User: The target is a winged helix DNA-binding domain-containing protein: MTPPHWSDLDRVIHEPARLMIVTLLYAVEQADFLYLLHETGLTKGNLSAHLSKLEEAGYVRIEKTFRGKIPHTLVALTPAGRAAFETYRQQLSHLIHPPSEGAS

The starting antibody Fv, numbered sequentially along each chain (H: heavy, L: light, target residues unprefixed), is: VH: EVQLVQSGAEVKKPGASVKVSCKASGYTFDILVIHWVRQAPGQGLEWIGGIIPLLGKAIYRRKFQGRVTMTADTSTSTVYMELSSLRSEDTAVYYCARGKNTTLDYWGQGTLVTVSS VL: DVQVTQSPSSLSASVGDRVTITCRSSQSLLTSDGMNYLSWYLHKPGKAPQLLIYEASKRFSGVPDRFSGSGSGTDFTLTISSLQPEDFATYYCMQSLDRTRTFGQGTKVEIK

Structure prediction before any mutation:
Amino acid sequence: MTPPHWSDLDRVIHEPARLMIVTLLYAVEQADFLYLLHETGLTKGNLSAHLSKLEEAGYVRIEKTFRGKIPHTLVALTPAGRAAFETYRQQLSHLIHPPSEGAS
Amino acid sequence: EVQLVQSGAEVKKPGASVKVSCKASGYTFDILVIHWVRQAPGQGLEWIGGIIPLLGKAIYRRKFQGRVTMTADTSTSTVYMELSSLRSEDTAVYYCARGKNTTLDYWGQGTLVTVSS
Amino acid sequence: DVQVTQSPSSLSASVGDRVTITCRSSQSLLTSDGMNYLSWYLHKPGKAPQLLIYEASKRFSGVPDRFSGSGSGTDFTLTISSLQPEDFATYYCMQSLDRTRTFGQGTKVEIK
């Protein structure tokens, strides 16, 4: 297979806000909306819009539920979202830090 | 193989602080959470918190908020947990563990912290 | 926080016995993707805890098939089909539904 090219990067993930969201979700595995809001520093509307784009791509699931009587929204990567992020990381790492074969 | 190797036992007086290290190897030390769990004598396992090493972002159990600080040094693949204002009930074995697939799959050997007057 | 409670707190058993430990969660650990955020651990004094079961019913790599997990939602069970000498230990369930982790209080399995 040929080495990755910049055009191969997943454009749903290759966006500053969505990359940040997906990275957090990959690490913590499941998070509520307030956690994402605080950790990303996004506005409520901006976060909601980016989560919708991730959901449309099939990369996250969003579950509206209650903790006691307080409504909250749980967000997690789907298996497809997890795989897409792993592919994205490998491709980006190669593009930024090419293998040492290029050094000699 | 994945390994987590912790610093040695500590003896502290009430009111002091302790800092325990956990060095990871055998995998890419970046975004998988490193969790901290303790067990006091005669008690069960108690989750303290965890840190995302690459991002330096930590999550603490509410009980420990304000007394615990977790940090990471990605250049040495090491995380640290510092617990301040120690009390006798903080006497415990402290474990680090790697978070993956909603579990704690690999654990350090444990660090005994003894707090006594 | 999500709470989990184990039963019993301790039990005495002989080698070869079938042992059953239950874990009950204060809220459902089953999400819309069909995944149960519950895992089981074994802990012996002087040793690190060991992962046994993840996603309620899946055995971790290298775990003997005498260990099995079952249940869904709020009620979960760890079963040891034929207790071996190395199985005398304390067992913990852990919830991982959100950003936090919560262990049950533990079940000590002692030799009769």

Reply: All structures and binding outcomes here are computed predictions, not measurements.

User: Should I expect H:F29L with H:T102Y to leave binding intact, or change it?

Reply: Change it, for the better, by prediction. The starting design has no reliable pose, but this variant docks. In CDR-H3, H:Tyr102 lies against Glu29, makes hydrogen bonds with it involving both backbones, and also hydrogen-bonds to Arg82. H:Leu29 in CDR-H1 makes no consistent contact. The tyrosine's reach offers an explanation, though neither substitution is isolated. Both carry forward in the incumbent, the best design so far.

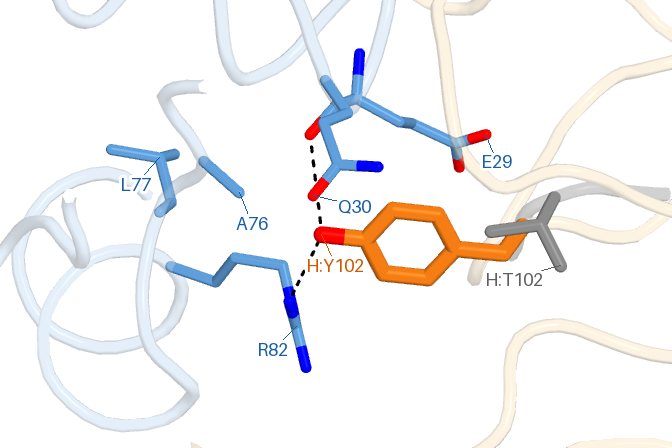
H:T102Y, with the old side chain gray, the new one orange, and target residues including Glu29 and Arg82 blue. Throughout, dashed lines are the polar contacts of just the one model drawn; the text follows the consensus of the predictions, so the two can differ.

User: True or false: H:N101Y strengthens predicted binding.

Reply: False; modelled binding gets weaker. H:Asn101 in CDR-H3 hydrogen-bonds through its backbone to Glu29, and with tyrosine no dependable pose emerges. The ring may be too bulky for that loop arrangement. Asparagine stays.

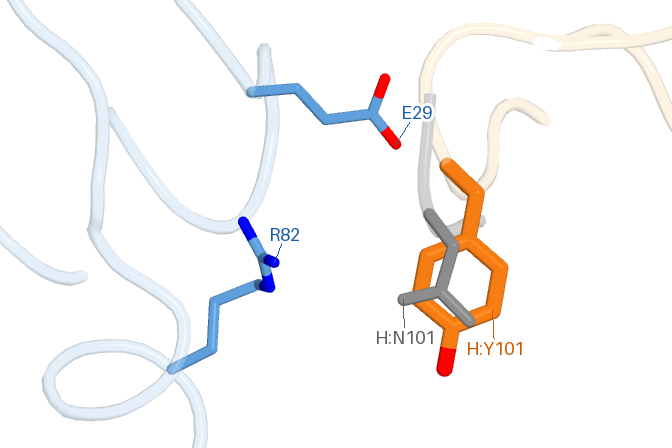
H:N101Y with target Glu29 and Arg82.

User: Is the H:V33I variant worth synthesizing if my goal is tighter binding?

Reply: Probably not; predicted binding looks unchanged. H:Val33 in CDR-H1 rests on Ala27, in a target helix. Isoleucine also reaches Val28, but the added hydrophobic contact brings no clear benefit, so valine stays.

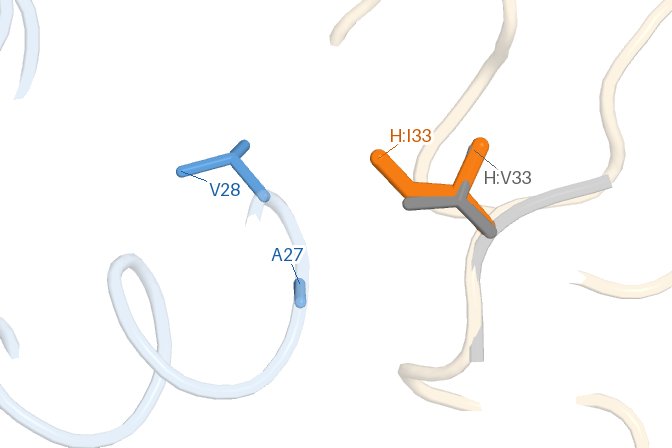
H:V33I with target Ala27 and Val28.

User: Is the H:T103F variant predicted to bind more tightly than the incumbent?

Reply: No; computed binding is far weaker. H:Thr103 in CDR-H3 only grazes Glu29, yet phenylalanine leaves no credible pose. So faint a contact cannot explain the loss; perhaps the large ring distorts the loop. Threonine remains.

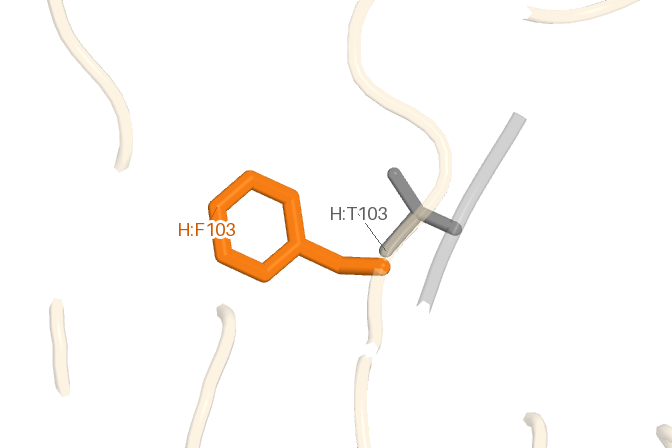
A close-up of H:T103F.

User: Does L:S32I make this a better binder?

Reply: No, a far worse one in the prediction. L:Ser32 in CDR-L1 hydrogen-bonds to Glu63, on a target strand, through both backbone and side chain. The isoleucine variant cannot be placed reliably, suggesting that a branched hydrocarbon suits this polar spot poorly. Serine is kept.

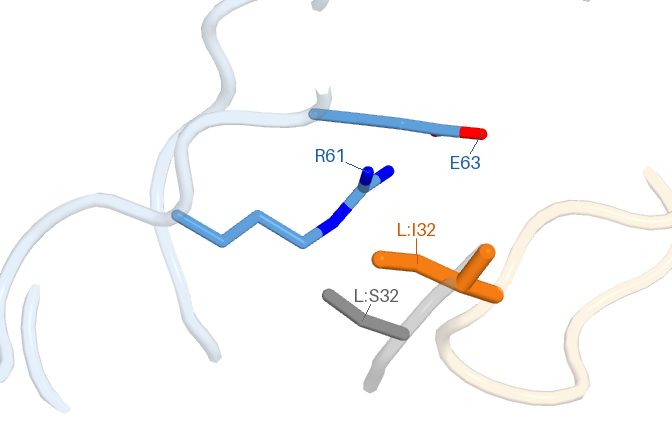
L:S32I with target Arg61 and Glu63.

User: Should I expect L:Y37T to leave binding intact, or change it?

Reply: Expect a change for the better. L:Tyr37 in CDR-L1 hydrogen-bonds to Arg61, whereas threonine has no lasting target contact. Glu63 also loses its packing with L:Thr31 and its hydrogen bond to the L:Ser32 side chain. These losses do not explain the gain, though a smaller residue may let the loop settle better. L:Thr37 joins the incumbent.

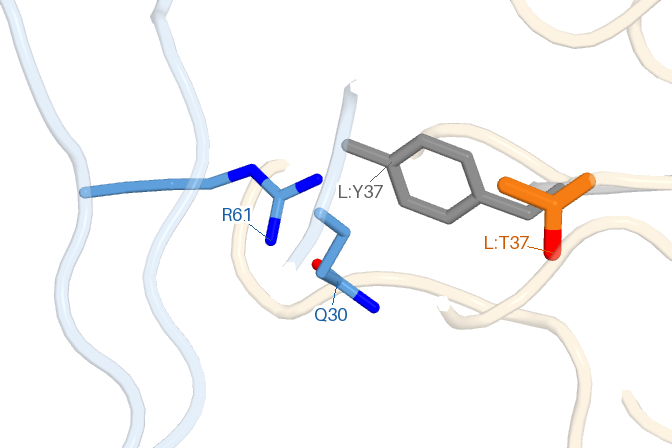
L:Y37T with target Gln30 and Arg61.

User: True or false: L:T31F with L:R101H strengthens predicted binding.

Reply: False; it is predicted to weaken. L:Phe31 in CDR-L1 leans on Arg61 as threonine does. In CDR-L3, L:His101 has no stable contact to replace arginine's salt bridge with Glu29, although L:Arg99 gains packing against Ala31. The missing charge pair is a plausible cause, but the substitutions are not separated. Neither is kept.

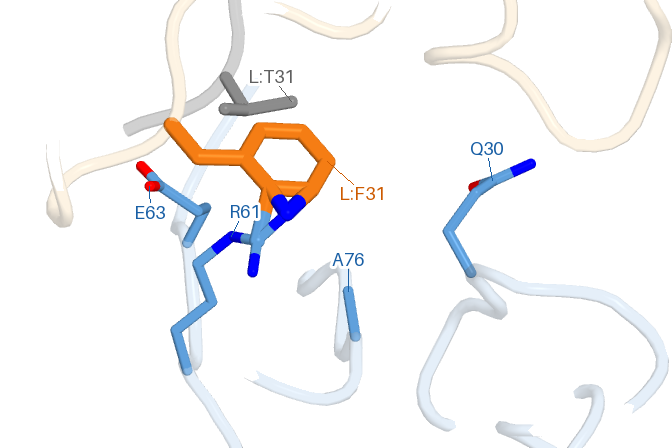
L:T31F with target Gln30, Arg61, Glu63 and Ala76.

User: Is the variant with L:D33L and L:R99H worth synthesizing for tighter binding?

Reply: Yes, likely worth it, as predicted binding improves. In CDR-L1, L:Leu33 gives up a salt bridge with Arg61 but still packs there and reaches Thr78. In CDR-L3, L:His99 loses the salt bridge with Asp32 while retaining contact with Val28 and Tyr35 and a backbone-to-backbone hydrogen bond with Gln30.

Elsewhere, H:Ile31 now meets Ala27, H:Leu55 meets Thr23 and L:Leu97 meets Leu74, while H:Leu32 leaves Tyr26 and L:Thr31 leaves Arg61. Rearranged packing may outweigh the lost charge pairs, but this variant cannot credit either substitution alone. Both enter the incumbent.

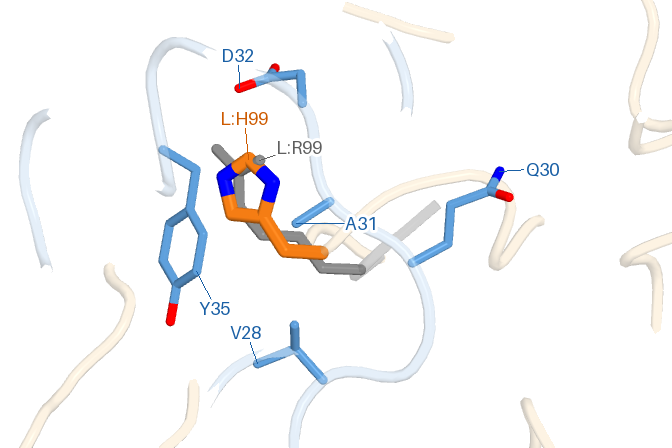
L:R99H with target Val28, Gln30, Asp32 and Tyr35.

User: Is the L:R101I variant expected to bind more tightly than the incumbent?

Reply: No; modelled binding is far weaker. Isoleucine cannot reproduce the salt bridge from L:Arg101 to Glu29, and no trustworthy pose remains. Together with the earlier histidine variant, this suggests that the acidic target loop needs a positive partner here. Arginine stays.

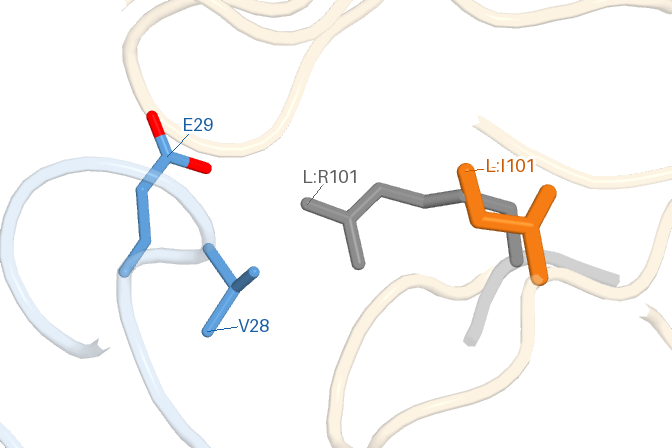
L:R101I laid onto the earlier design's pose, with target Val28 and Glu29.

User: Does H:V33Q with L:S32D make this a better binder?

Reply: No, it is predicted to be much worse. In the incumbent, H:Val33 touches Ala27 and L:Ser32 touches Glu63; the variant has no convincing pose. Glutamine brings a polar group to a hydrophobic patch, and aspartate brings negative charge beside a glutamate. Either or both could be responsible, and neither carries forward.

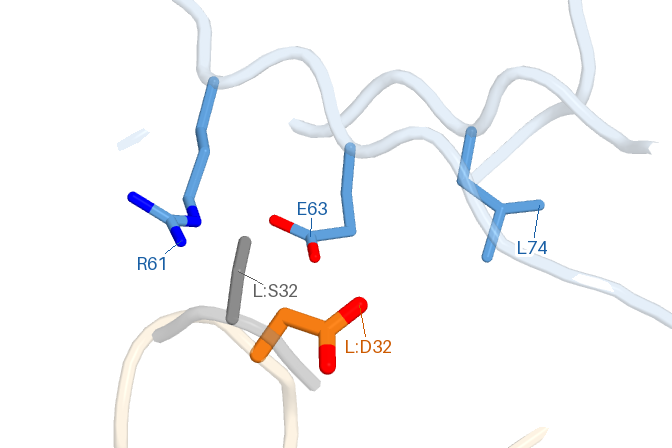
L:S32D with target Arg61, Glu63 and Leu74.

User: Should I expect the reversion L:H99R to leave binding intact, or change it?

Reply: Expect a change for the worse. Arginine retains Val28 and Tyr35, adds Ala31 and restores the Asp32 salt bridge, while L:Asp98 no longer sits near that like charge. However, the backbone bond with Gln30 goes, as does the packing of H:Leu55 on Thr23 and L:Leu97 on Leu74. The more compact histidine may let the wider interface fit better, and it stays.

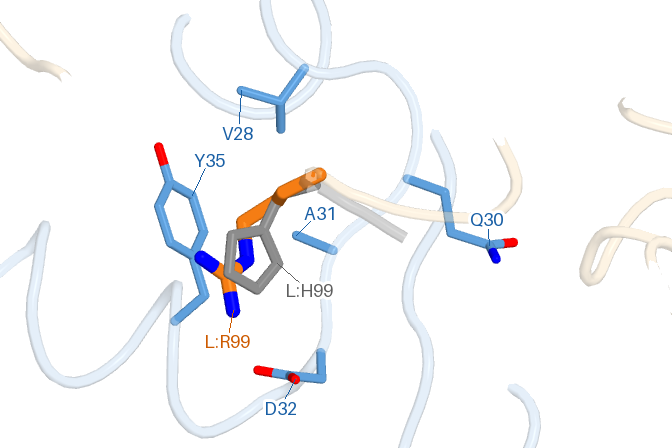
L:H99R with target Val28, Gln30, Ala31, Asp32 and Tyr35.

User: True or false: L:D98E strengthens predicted binding.

Reply: False; computed binding is essentially unchanged. Either acid at this CDR-L3 position pairs with Arg67 while lying near the negative Asp32. The longer glutamate adds a hydrogen bond to His72 and contact with Leu74, and L:Gln27 gains a hydrogen bond to Arg67, but L:Leu97 loses Leu74. The extra contacts yield no clear advantage, so aspartate remains.

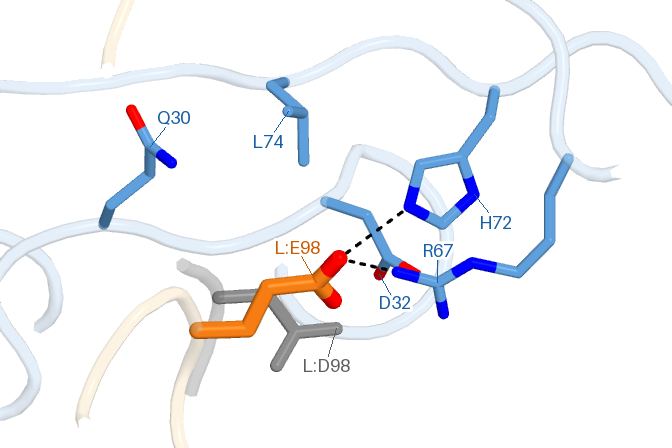
L:D98E with target Asp32, Arg67, His72 and Leu74.

User: Is the variant with L:D98S and L:H99R worth synthesizing for tighter binding?

Reply: No, it is predicted to bind worse. L:Ser98 removes the like charge near Asp32 but forfeits the Arg67 salt bridge, merely brushing Val28 and Gln30. L:Arg99 holds Val28 and Tyr35 without the Gln30 backbone bond, and H:Leu55 and L:Leu97 again lose their packing. Since L:H99R is unfavorable alone, serine's own effect is unclear. The incumbent stands.

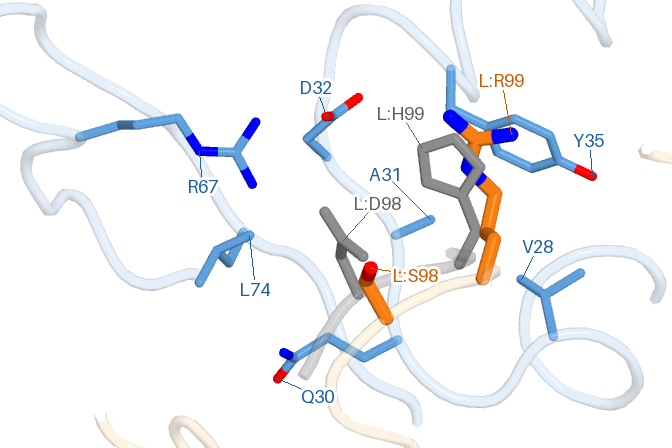
L:D98S and L:H99R with target Val28, Gln30, Asp32, Tyr35 and Arg67.

User: Is the L:L97I variant predicted to bind more tightly than the incumbent?

Reply: No, modelled binding is about the same. Isoleucine preserves this CDR-L3 residue's backbone hydrogen bond to Gln30 but loses contact with Leu74, suggesting that this packing is dispensable. Leucine stays.

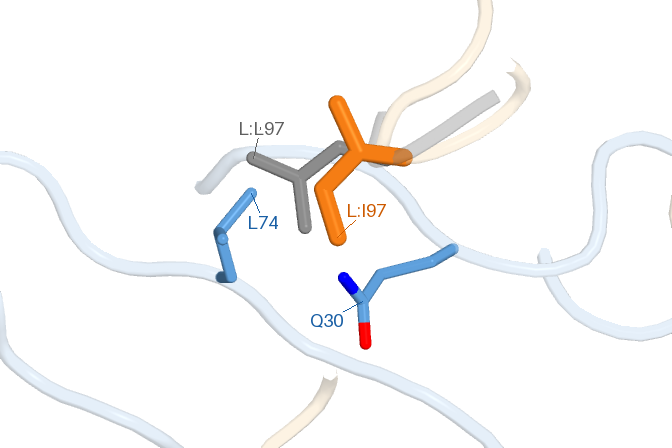
L:L97I with target Gln30 and Leu74.

User: Does H:I31L with L:S32E make this a better binder?

Reply: No, predicted binding is hardly different, although the pose shifts. In CDR-H1, H:Leu31 keeps Thr23 and Phe85 but trades Tyr26 and Ala27 for Tyr88 and Arg89. L:Glu32 still touches Glu63, now like charge against like, and gains a backbone hydrogen bond to Arg61.

H:Thr28 reaches His97, and H:Asp30 packs against Arg89 and hydrogen-bonds to Ser93. Meanwhile, H:Val33 and H:Ile52 leave Ala27, and H:Asn101 loses its bond to Glu29. Gains and losses appear to cancel, and neither substitution is kept.

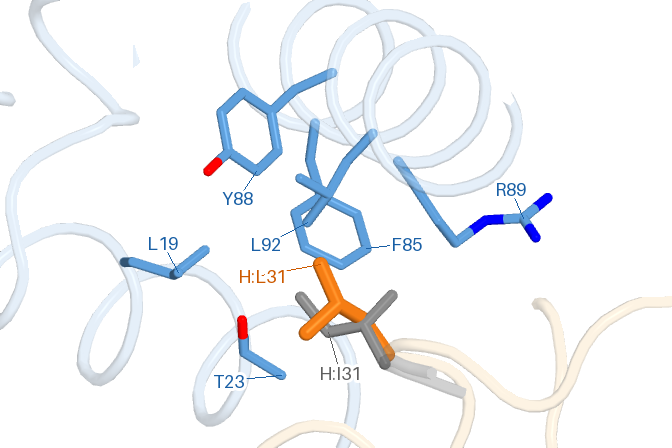
H:I31L, with the old binder laid onto the new pose, near target Thr23, Phe85, Tyr88 and Arg89.

User: Should I expect the reversion L:L33D to leave binding intact, or change it?

Reply: Change it, for the better, according to the prediction. Aspartate gives up leucine's contact with Thr78 but still lies against Arg61 and restores their salt bridge. L:Thr31 also regains Arg61, and H:Tyr102 picks up Gln30. Complementary charge seems to suit this site better than hydrophobic bulk, implying that L:R99H drives the earlier paired gain. L:Asp33 enters the incumbent.

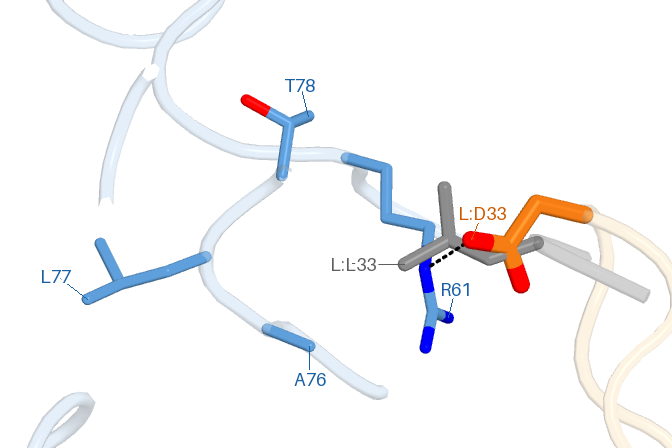
L:L33D with target Arg61, Ala76, Leu77 and Thr78.

User: Which design comes out best overall?

Reply: The one carrying H:F29L, H:T102Y, L:Y37T and L:R99H. It is predicted to bind far better than the start, with moderate confidence in its interface. Its sequence is: VH: EVQLVQSGAEVKKPGASVKVSCKASGYTLDILVIHWVRQAPGQGLEWIGGIIPLLGKAIYRRKFQGRVTMTADTSTSTVYMELSSLRSEDTAVYYCARGKNYTLDYWGQGTLVTVSS VL: DVQVTQSPSSLSASVGDRVTITCRSSQSLLTSDGMNTLSWYLHKPGKAPQLLIYEASKRFSGVPDRFSGSGSGTDFTLTISSLQPEDFATYYCMQSLDHTRTFGQGTKVEIK

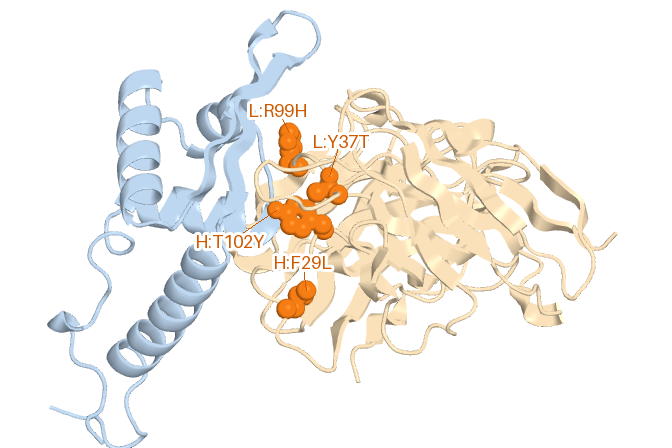
The whole final complex, with the target pale blue, the binder pale orange and side chains that differ from the start as orange spheres.

User: What does this target want from a binder?

Reply: The predictions favor a hold on the Glu29–Gln30 loop: positive charge at L:Arg101, backbone hydrogen bonds from H:Asn101, H:Tyr102, L:Leu97 and L:His99, and aromatic packing from H:Tyr102. Against Val28 and Tyr35, they prefer L:His99 to arginine.

The helical patch around Thr23 and Ala27 takes aliphatic side chains at H:Ile31, H:Val33, H:Ile52 and H:Leu55. Opposite charges pair elsewhere. L:Asp33 with Arg61 has direct support from a single substitution, while the model also pairs L:Asp98 with Arg67, H:Asp30 with Arg89 and H:Lys57 with Glu39. Small polar residues suit L:Ser32 and L:Thr37.

The predictions argue against large aromatics replacing H:Asn101 or H:Thr103, isoleucine replacing L:Ser32, losing L:Arg101, and combining H:V33Q with L:S32D. Added contacts alone, even salt bridges, do not guarantee better predicted binding.